A phenylalanine near the very start of the target chain sits among side chains from both the loops and the framework of a nanobody. The target is a Tox-MPTase4 domain-containing protein from Chryseobacterium, possibly just one domain of it, and the rest of the site is largely helical. None of these binders has been made or tested, so structures and outcomes alike are computed.

Target: MFLRYDATELTVQHEVWHIDDFKKLGFDEYHNTPNWKLEELVWERVWKQKNRWTQEEIIDSYKYYKTECGRQGADYKIVEELEKLIK

Starting nanobody: EVQLVESGGGQVETGGSLRLSCQASGSTSSIRFMAWFRQRPGKEREFVATIFIDLGVTTYGSSVKGRFTISRDNAKSTVYLQMNSLKPEDTAVYYCYARTRSGYSWGQGTQVTVSS

A model of the two together, with the target as the first chain:
Amino acid sequence: MFLRYDATELTVQHEVWHIDDFKKLGFDEYHNTPNWKLEELVWERVWKQKNRWTQEEIIDSYKYYKTECGRQGADYKIVEELEKLIK
Amino acid sequence: EVQLVESGGGQVETGGSLRLSCQASGSTSSIRFMAWFRQRPGKEREFVATIFIDLGVTTYGSSVKGRFTISRDNAKSTVYLQMNSLKPEDTAVYYCYARTRSGYSWGQGTQVTVSS
Repeated sequence: MFLRYDATELTVQHEVWHIDDFKKLGFDEYHNTPNWKLEELVWERVWKQKNRWTQEEIIDSYKYYKTECGRQGADYKIVEELEKLIK
Repeated sequence: EVQLVESGGGQVETGGSLRLSCQASGSTSSIRFMAWFRQRPGKEREFVATIFIDLGVTTYGSSVKGRFTISRDNAKSTVYLQMNSLKPEDTAVYYCYARTRSGYSWGQGTQVTVSS
């Protein structure tokens, strides 16, 4: 069974950006790119468009990006103002 | 881990239809999206269609848009590719792909042959 979870406008855009990257990079490059890097590309767009999203959406996206980097042993790009909001 | 099993391939005449299935098993709750790719003789794999599992959002490659439809059955952990108005250039091995939080999986592929 596929499971569904709650979605926001940012969650939808997040998935669309993954598809856009897949189309842009092509299969071989996308397939060989580690997940933390693919999530970083999406995170950079979220942050670039931060005025478009709620603070809660931005924090959730940032936490997800950090978690994926951590799972794969990669550093993440720190945003100090968000770190202060995450305790 | 996610395992993918394709079925429904075969031989069909130009203008005909086929429906491919891809059943997922294992950690299916981790799947972000599933996709169909194909590899035509002598060509690299190319994107056919994608479906985001949670929201049902779909995208298509330009050569198949309007003729192919990707859909899902959440209860069966299955994604389908309905292929209509088939052409000889649709002849390929069709692969199911799943991208998860931690990685990805490919199916073994199913052959589709469209005769003139």

Numbering runs sequentially along each chain rather than following an antibody scheme. Each trial makes a mutation in the nanobody and compares it with the template, the best design so far.

Trial 1. How does Ile31Trp alter the interaction with the target?

Prediction: It leaves the interaction about the same. Ile31 in CDR1 rests against that phenylalanine, target Phe2, whereas tryptophan finds no lasting contact. Other binder residues also surround Phe2, which may make this one dispensable. The template keeps Ile31.

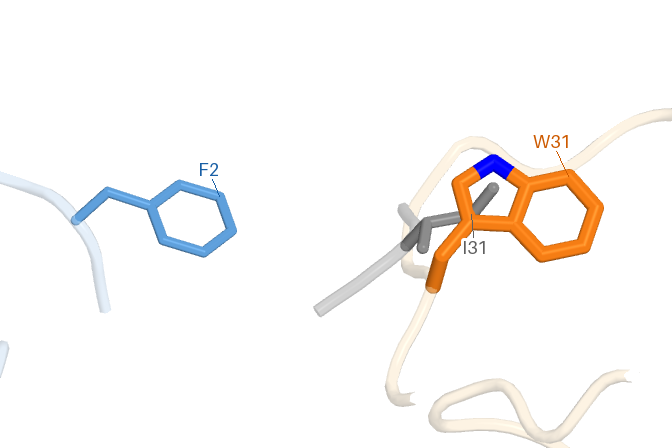
Ile31Trp beside target Phe2, with the old side chain gray, the new one orange and target residues blue. Here and below, any dashes link polar atoms that lie close in one sampled model; only those that persist from model to model count as bonds in the text.

Trial 2. Does Tyr97Met leave binding unchanged?

Prediction: No, binding goes down. Tyr97 in CDR3 lies against target Phe27, and with methionine the complex cannot be placed reliably. A flexible chain may be a poor substitute for a flat ring here. Tyr97 stays.

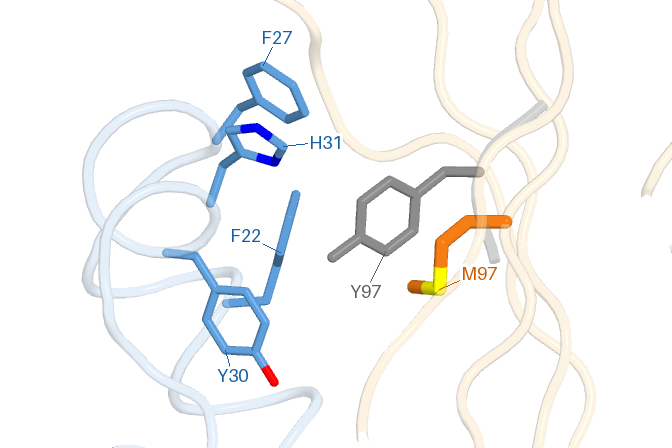
Tyr97Met with target Phe22, Phe27, Tyr30 and His31.

Trial 3. Does Phe52Leu strengthen the binder's hold?

Prediction: No, binding gets weaker. Phe52 in CDR2 covers Glu15 and Ile19 on a target helix. Leucine is also hydrophobic, but leaves the binding arrangement uncertain, suggesting that shape matters too. The mutation is dropped.

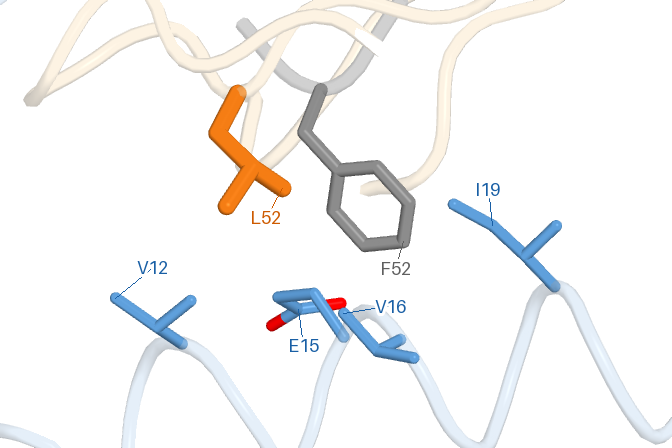
Phe52Leu with target Val12, Glu15, Val16 and Ile19.

Trial 4. What is Gly103Gln likely to do to binding?

Prediction: Likely next to nothing. Glycine and glutamine both merely graze target Asn35 from this CDR3 position, so the added amide gains no firm partner. Gly103 remains.

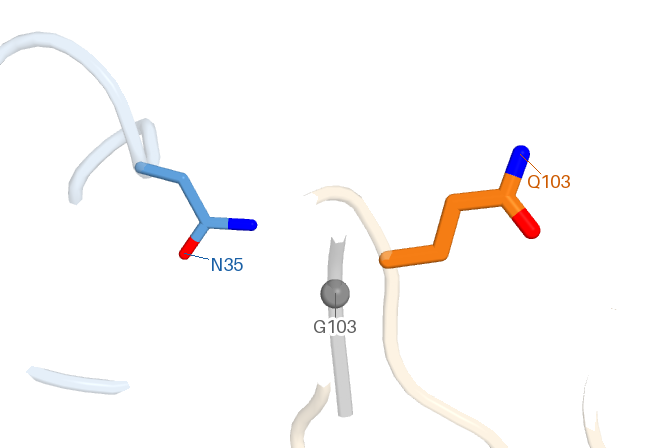
Gly103Gln near target Asn35.

Trial 5. Would Phe52Tyr count as an affinity-maturing change?

Prediction: No, it erodes affinity. The binder gains only a hydroxyl on the ring that meets target Glu15 and Ile19, yet no dependable model of the complex emerges. The spot may tolerate little extra length or polarity. The template keeps Phe52.

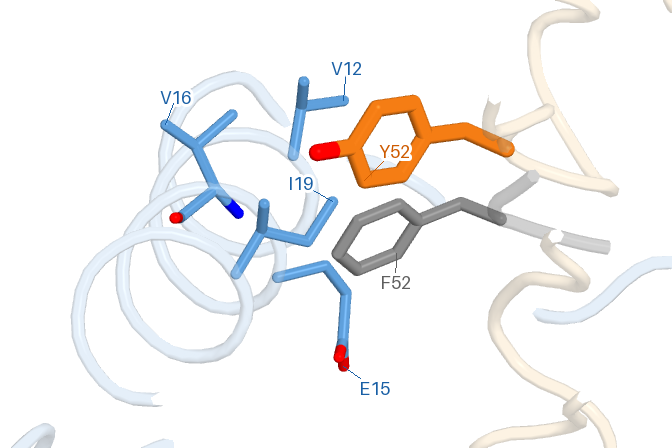
Phe52Tyr with target Val12, Glu15, Val16 and Ile19.

Trial 6. How does Tyr104Thr affect the interaction?

Prediction: The interaction is essentially unaltered. Tyr104 in CDR3 touches and hydrogen-bonds to target His31, and threonine keeps only the touch. Elsewhere, binder Asn74 meets target Leu3, and target Arg4 gains a salt bridge with binder Asp54 but also a like-charged neighbor in binder Arg101. The lost hydrogen bond seems either minor or offset. Tyr104 stays.

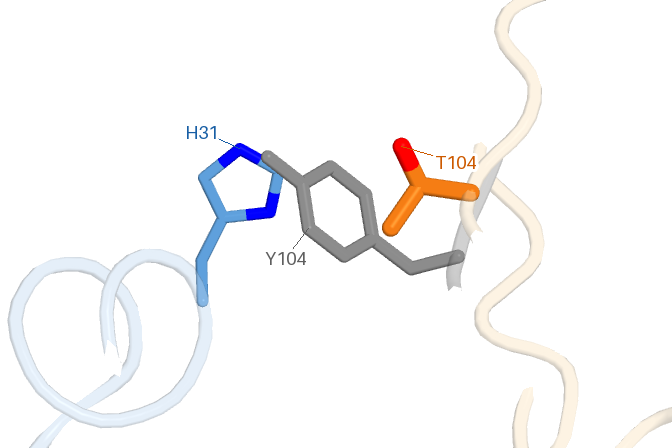
Tyr104Thr beside target His31.

Trial 7. Is binding unchanged by Tyr97Leu?

Prediction: No, it falls. Replacing the ring that meets target Phe27 with a branched side chain leaves the docking in doubt, as methionine did. Hydrophobicity alone appears insufficient, and Tyr97 is retained.

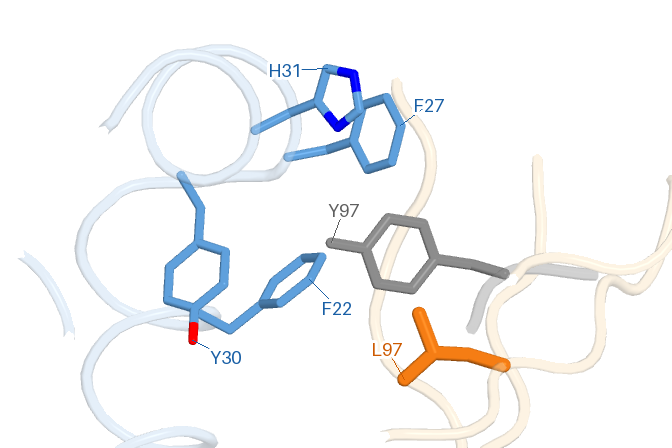
Tyr97Leu with target Phe22, Phe27, Tyr30 and His31.

Trial 8. Does Arg32Met tighten the hold on the target?

Prediction: No, binding stays roughly where it was. Arg32 in CDR1 lies against target Glu15 and His18, forms salt bridges with Glu15 and Glu39, and hydrogen-bonds to Tyr64. Methionine only brushes target His18 and Tyr30. The contacts do not explain so little change, though burying charges costs hydration and can cancel much of a salt bridge's benefit. Arg32 remains.

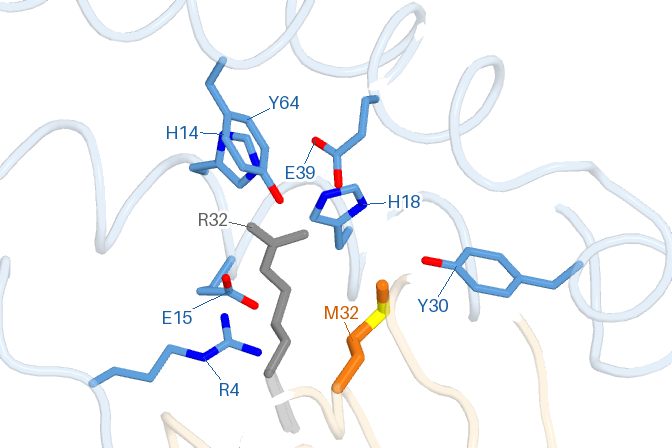
Arg32Met with target residues including Glu15, His18, Tyr30, Glu39 and Tyr64.

Trial 9. What is the likely effect of Asp54Tyr on binding?

Prediction: It likely enhances it. Asp54 in CDR2 rests on target Tyr5. Tyrosine instead lies against target Thr11 and Glu15, hydrogen-bonds to Thr11, and bonds through its backbone to Arg4. A broad, neutral ring plausibly suits this partly acidic helix face better than a short carboxylate. Tyr54 enters the template.

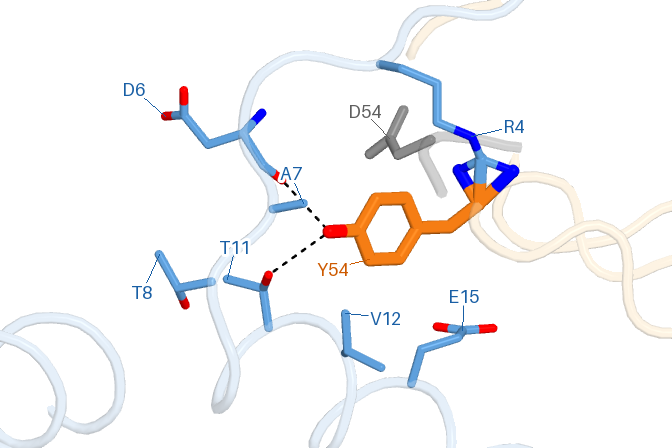
Asp54Tyr with target residues including Arg4, Thr11, Val12 and Glu15.

Trial 10. Would Thr100Ser mature affinity?

Prediction: Yes, affinity improves. Either residue at this CDR3 position hydrogen-bonds through its backbone to target Asn35. The differences lie elsewhere: binder Arg32 gains a hydrogen bond to target His18, and binder Arg101 settles against target Glu68 and Arg71. Removing a methyl group may let the loop sit better, an indirect effect. Ser100 is carried forward.

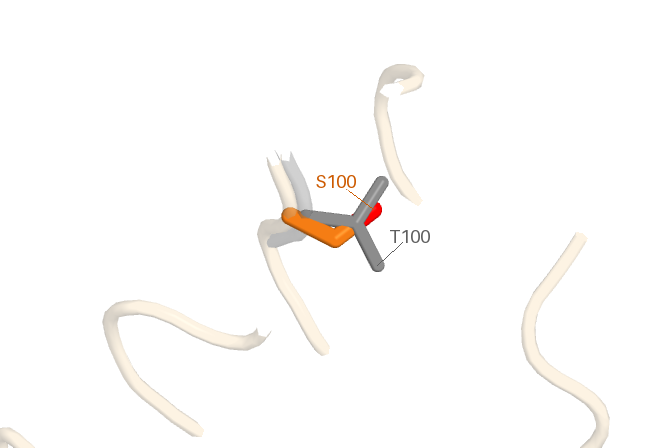
Thr100Ser, with no target residue close enough to be drawn.

Trial 11. How does Ser29Met change the interaction?

Prediction: It makes little difference. Ser29 in CDR1 touches target Leu3, and the longer, nonpolar methionine reaches Phe2 as well. Meanwhile binder Arg101 loses its packing against target Glu68 and Arg71, so gain and loss may cancel. The template keeps Ser29.

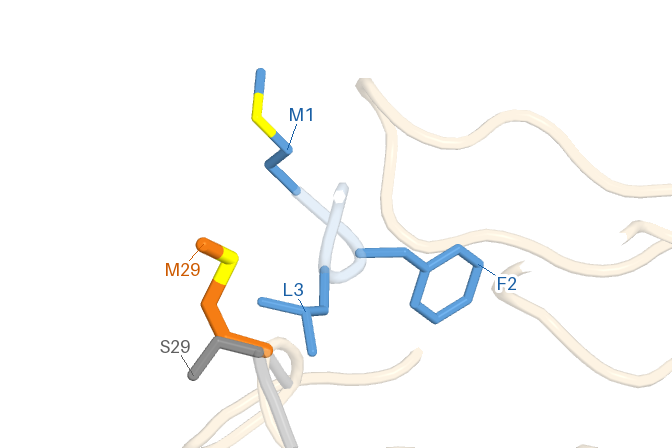
Ser29Met with target Met1, Phe2 and Leu3.

Trial 12. Does Arg99Lys leave binding as it is?

Prediction: No, binding goes down. Arg99 in CDR3 hydrogen-bonds to target Asn35 and to the backbone of Tyr30, His31 and Thr33. Lysine only skims target His31, Thr33 and Leu38. Binder Ser100 also loses its bond to Asn35, while binder Arg101 trades packing on target Arg71 for Tyr64. Since the charge is conserved, arginine's flat fan of hydrogen-bond donors is probably what matters. Arg99 stays.

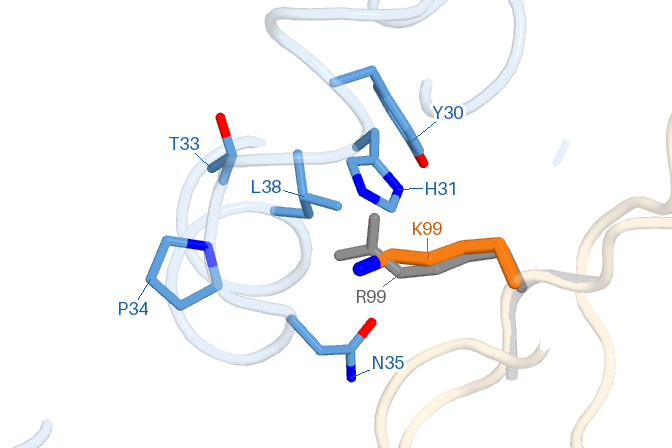
Arg99Lys with target Tyr30, His31, Thr33, Pro34, Asn35 and Leu38.

Trial 13. Does Phe33Gly strengthen the binder's grip?

Prediction: No, binding gets much weaker. Phe33 in CDR1 nests among target Phe22, Phe27 and Tyr30, and glycine keeps no stable contact. Binder Tyr97 also loses Phe27, binder Arg32 shifts from target His18 to Tyr64, and binder Tyr54 picks up target Ala7. Removing the ring likely leaves a hole in an aromatic cluster. The mutation is discarded.

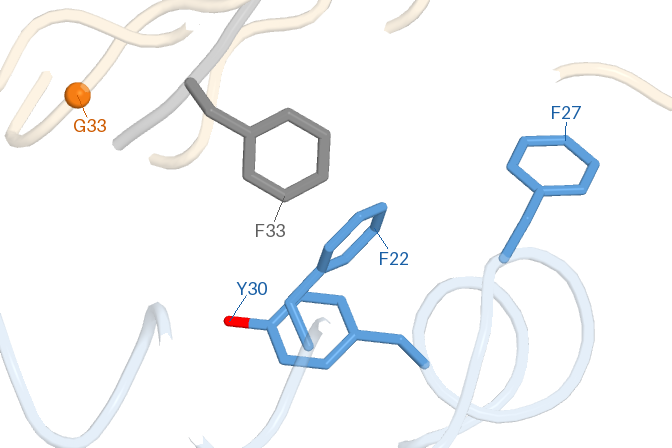
Phe33Gly with target Phe22, Phe27 and Tyr30.

Trial 14. What is Tyr97Ser likely to do to binding?

Prediction: Likely diminish it sharply. In the current template, Tyr97 lies against target Phe27 and His31 and hydrogen-bonds to His31. Serine holds on to neither. Binder Tyr104 picks up Phe27, but binder Arg99 loses its bond to the His31 backbone and binder Arg101 its packing on target Glu68. Together with methionine and leucine, this suggests a need for tyrosine's ring and reach. Tyr97 is kept.

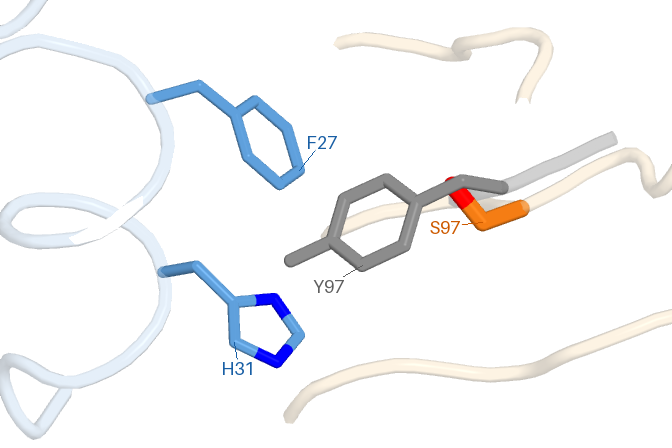
Tyr97Ser with target Phe27 and His31.

Trial 15. Would Val57Trp be considered affinity-maturing?

Prediction: Yes, it matures affinity. Val57 in CDR2 reaches only target Ile19, whereas tryptophan spans Ile19, Phe22 and Lys23. Binder Phe52 also gains contact with target His18. The large indole probably covers nonpolar helix surface, including the lysine's hydrocarbon stem, that valine leaves open. Trp57 joins the template.

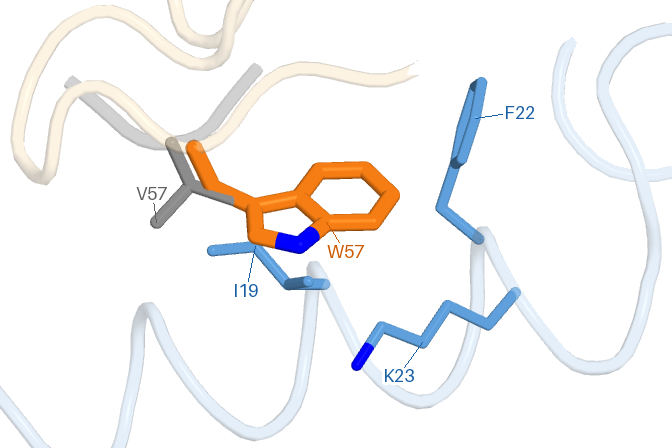
Val57Trp with target Ile19, Phe22 and Lys23.

Trial 16. How does Phe52Arg alter the interaction?

Prediction: The interaction is greatly diminished. Phe52 now sits against target His18, Ile19 and Phe22. Arginine keeps Ile19 and forms a salt bridge with Glu15, but gives up the rings. Binder Arg32 loses Glu15 and His18, turning to target Tyr64 and Glu68, and binder Tyr54 picks up target Tyr5. The new salt bridge thus seems merely to displace an old one, at the cost of a close nonpolar fit. Phe52 stays.

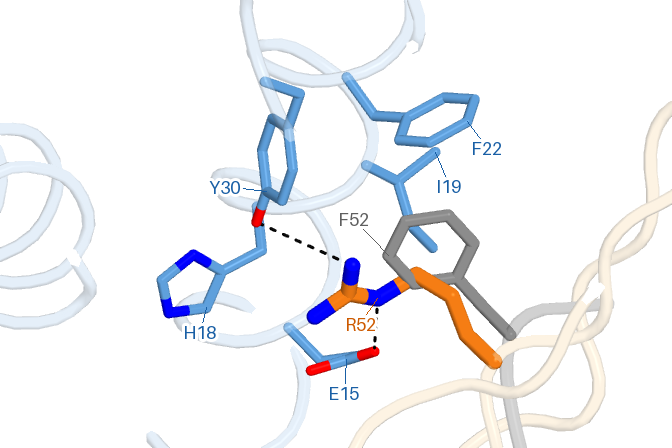
Phe52Arg with target Glu15, His18, Ile19, Phe22 and Tyr30.

Trial 17. Does Phe33Lys leave binding unchanged?

Prediction: No, binding drops steeply. Lysine still touches target Phe22 and Tyr30 but misses Phe27, which binder Phe47 picks up. Binder Arg32 again exchanges target Glu15 and His18 for Tyr64, and binder Tyr54 meets target Tyr5. A slender, charged chain apparently cannot replace a ring in this cluster. The template keeps Phe33.

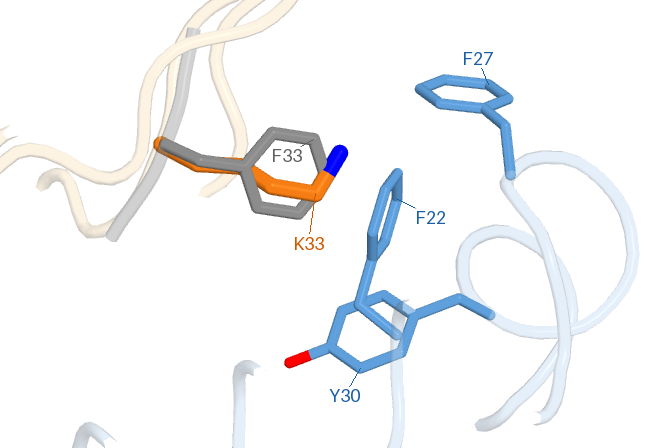
Phe33Lys with target Phe22, Phe27 and Tyr30.

Trial 18. Does Tyr54Glu strengthen the hold on the target?

Prediction: No, binding gets weaker. Tyr54 lies across target Thr11, Val12 and Glu15. Glutamate gives up Thr11 and Val12, touches Tyr5, and puts its negative charge beside Glu15. Lost coverage and repulsion probably both contribute, consistent with tyrosine also outdoing aspartate here. Tyr54 remains.

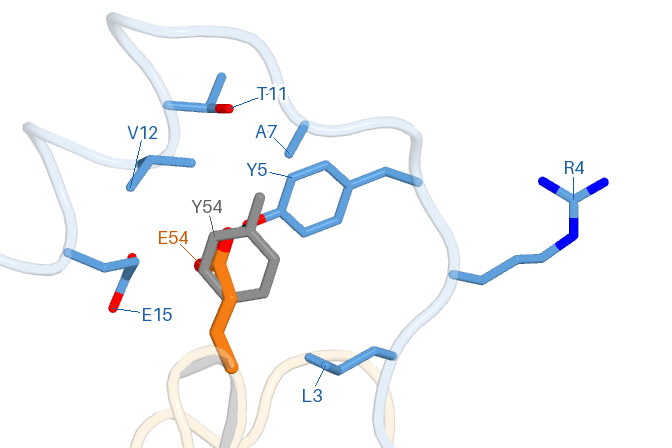
Tyr54Glu with target residues including Tyr5, Thr11, Val12 and Glu15.

The best design overall is Asp54Tyr/Val57Trp/Thr100Ser. It is predicted to bind far better than the starting nanobody, and its interface is modelled with confidence.

Final nanobody: EVQLVESGGGQVETGGSLRLSCQASGSTSSIRFMAWFRQRPGKEREFVATIFIYLGWTTYGSSVKGRFTISRDNAKSTVYLQMNSLKPEDTAVYYCYARSRSGYSWGQGTQVTVSS

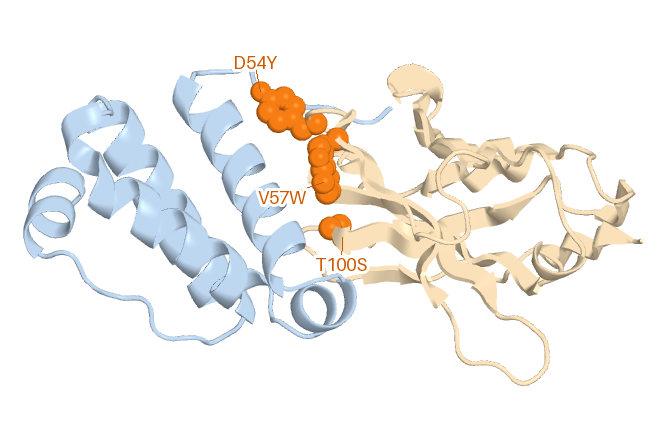
The whole final complex, with the target pale blue, the binder pale orange and side chains that differ from the start shown as orange spheres.

The predictions favor a binder that lays aromatic rings along the target's helices. Binder Phe33 and Tyr97 engage the patch formed by target Phe22, Phe27, Tyr30 and His31, while binder Phe52 fits against target His18, Ile19 and Phe22. Every replacement tried at these positions lowers predicted binding. Large rings at binder positions 54 and 57 extend the coverage, with tyrosine over target Thr11 to Glu15 and tryptophan over Ile19 to Lys23. In CDR3, the predictions favor arginine at 99 for bonding to the target backbone, and serine over threonine at 100.

Target Phe2 stays enclosed by CDR and framework residues, but larger side chains at binder positions 29 and 31 bring no predicted gain. The mutations tried at 32, 103 and 104 likewise matter little. What the predictions disfavor is an acidic residue at 54 near target Glu15, lysine in place of Arg99, and trading the rings at 33, 52 or 97 for small, aliphatic or charged side chains, even when a salt bridge comes with the trade.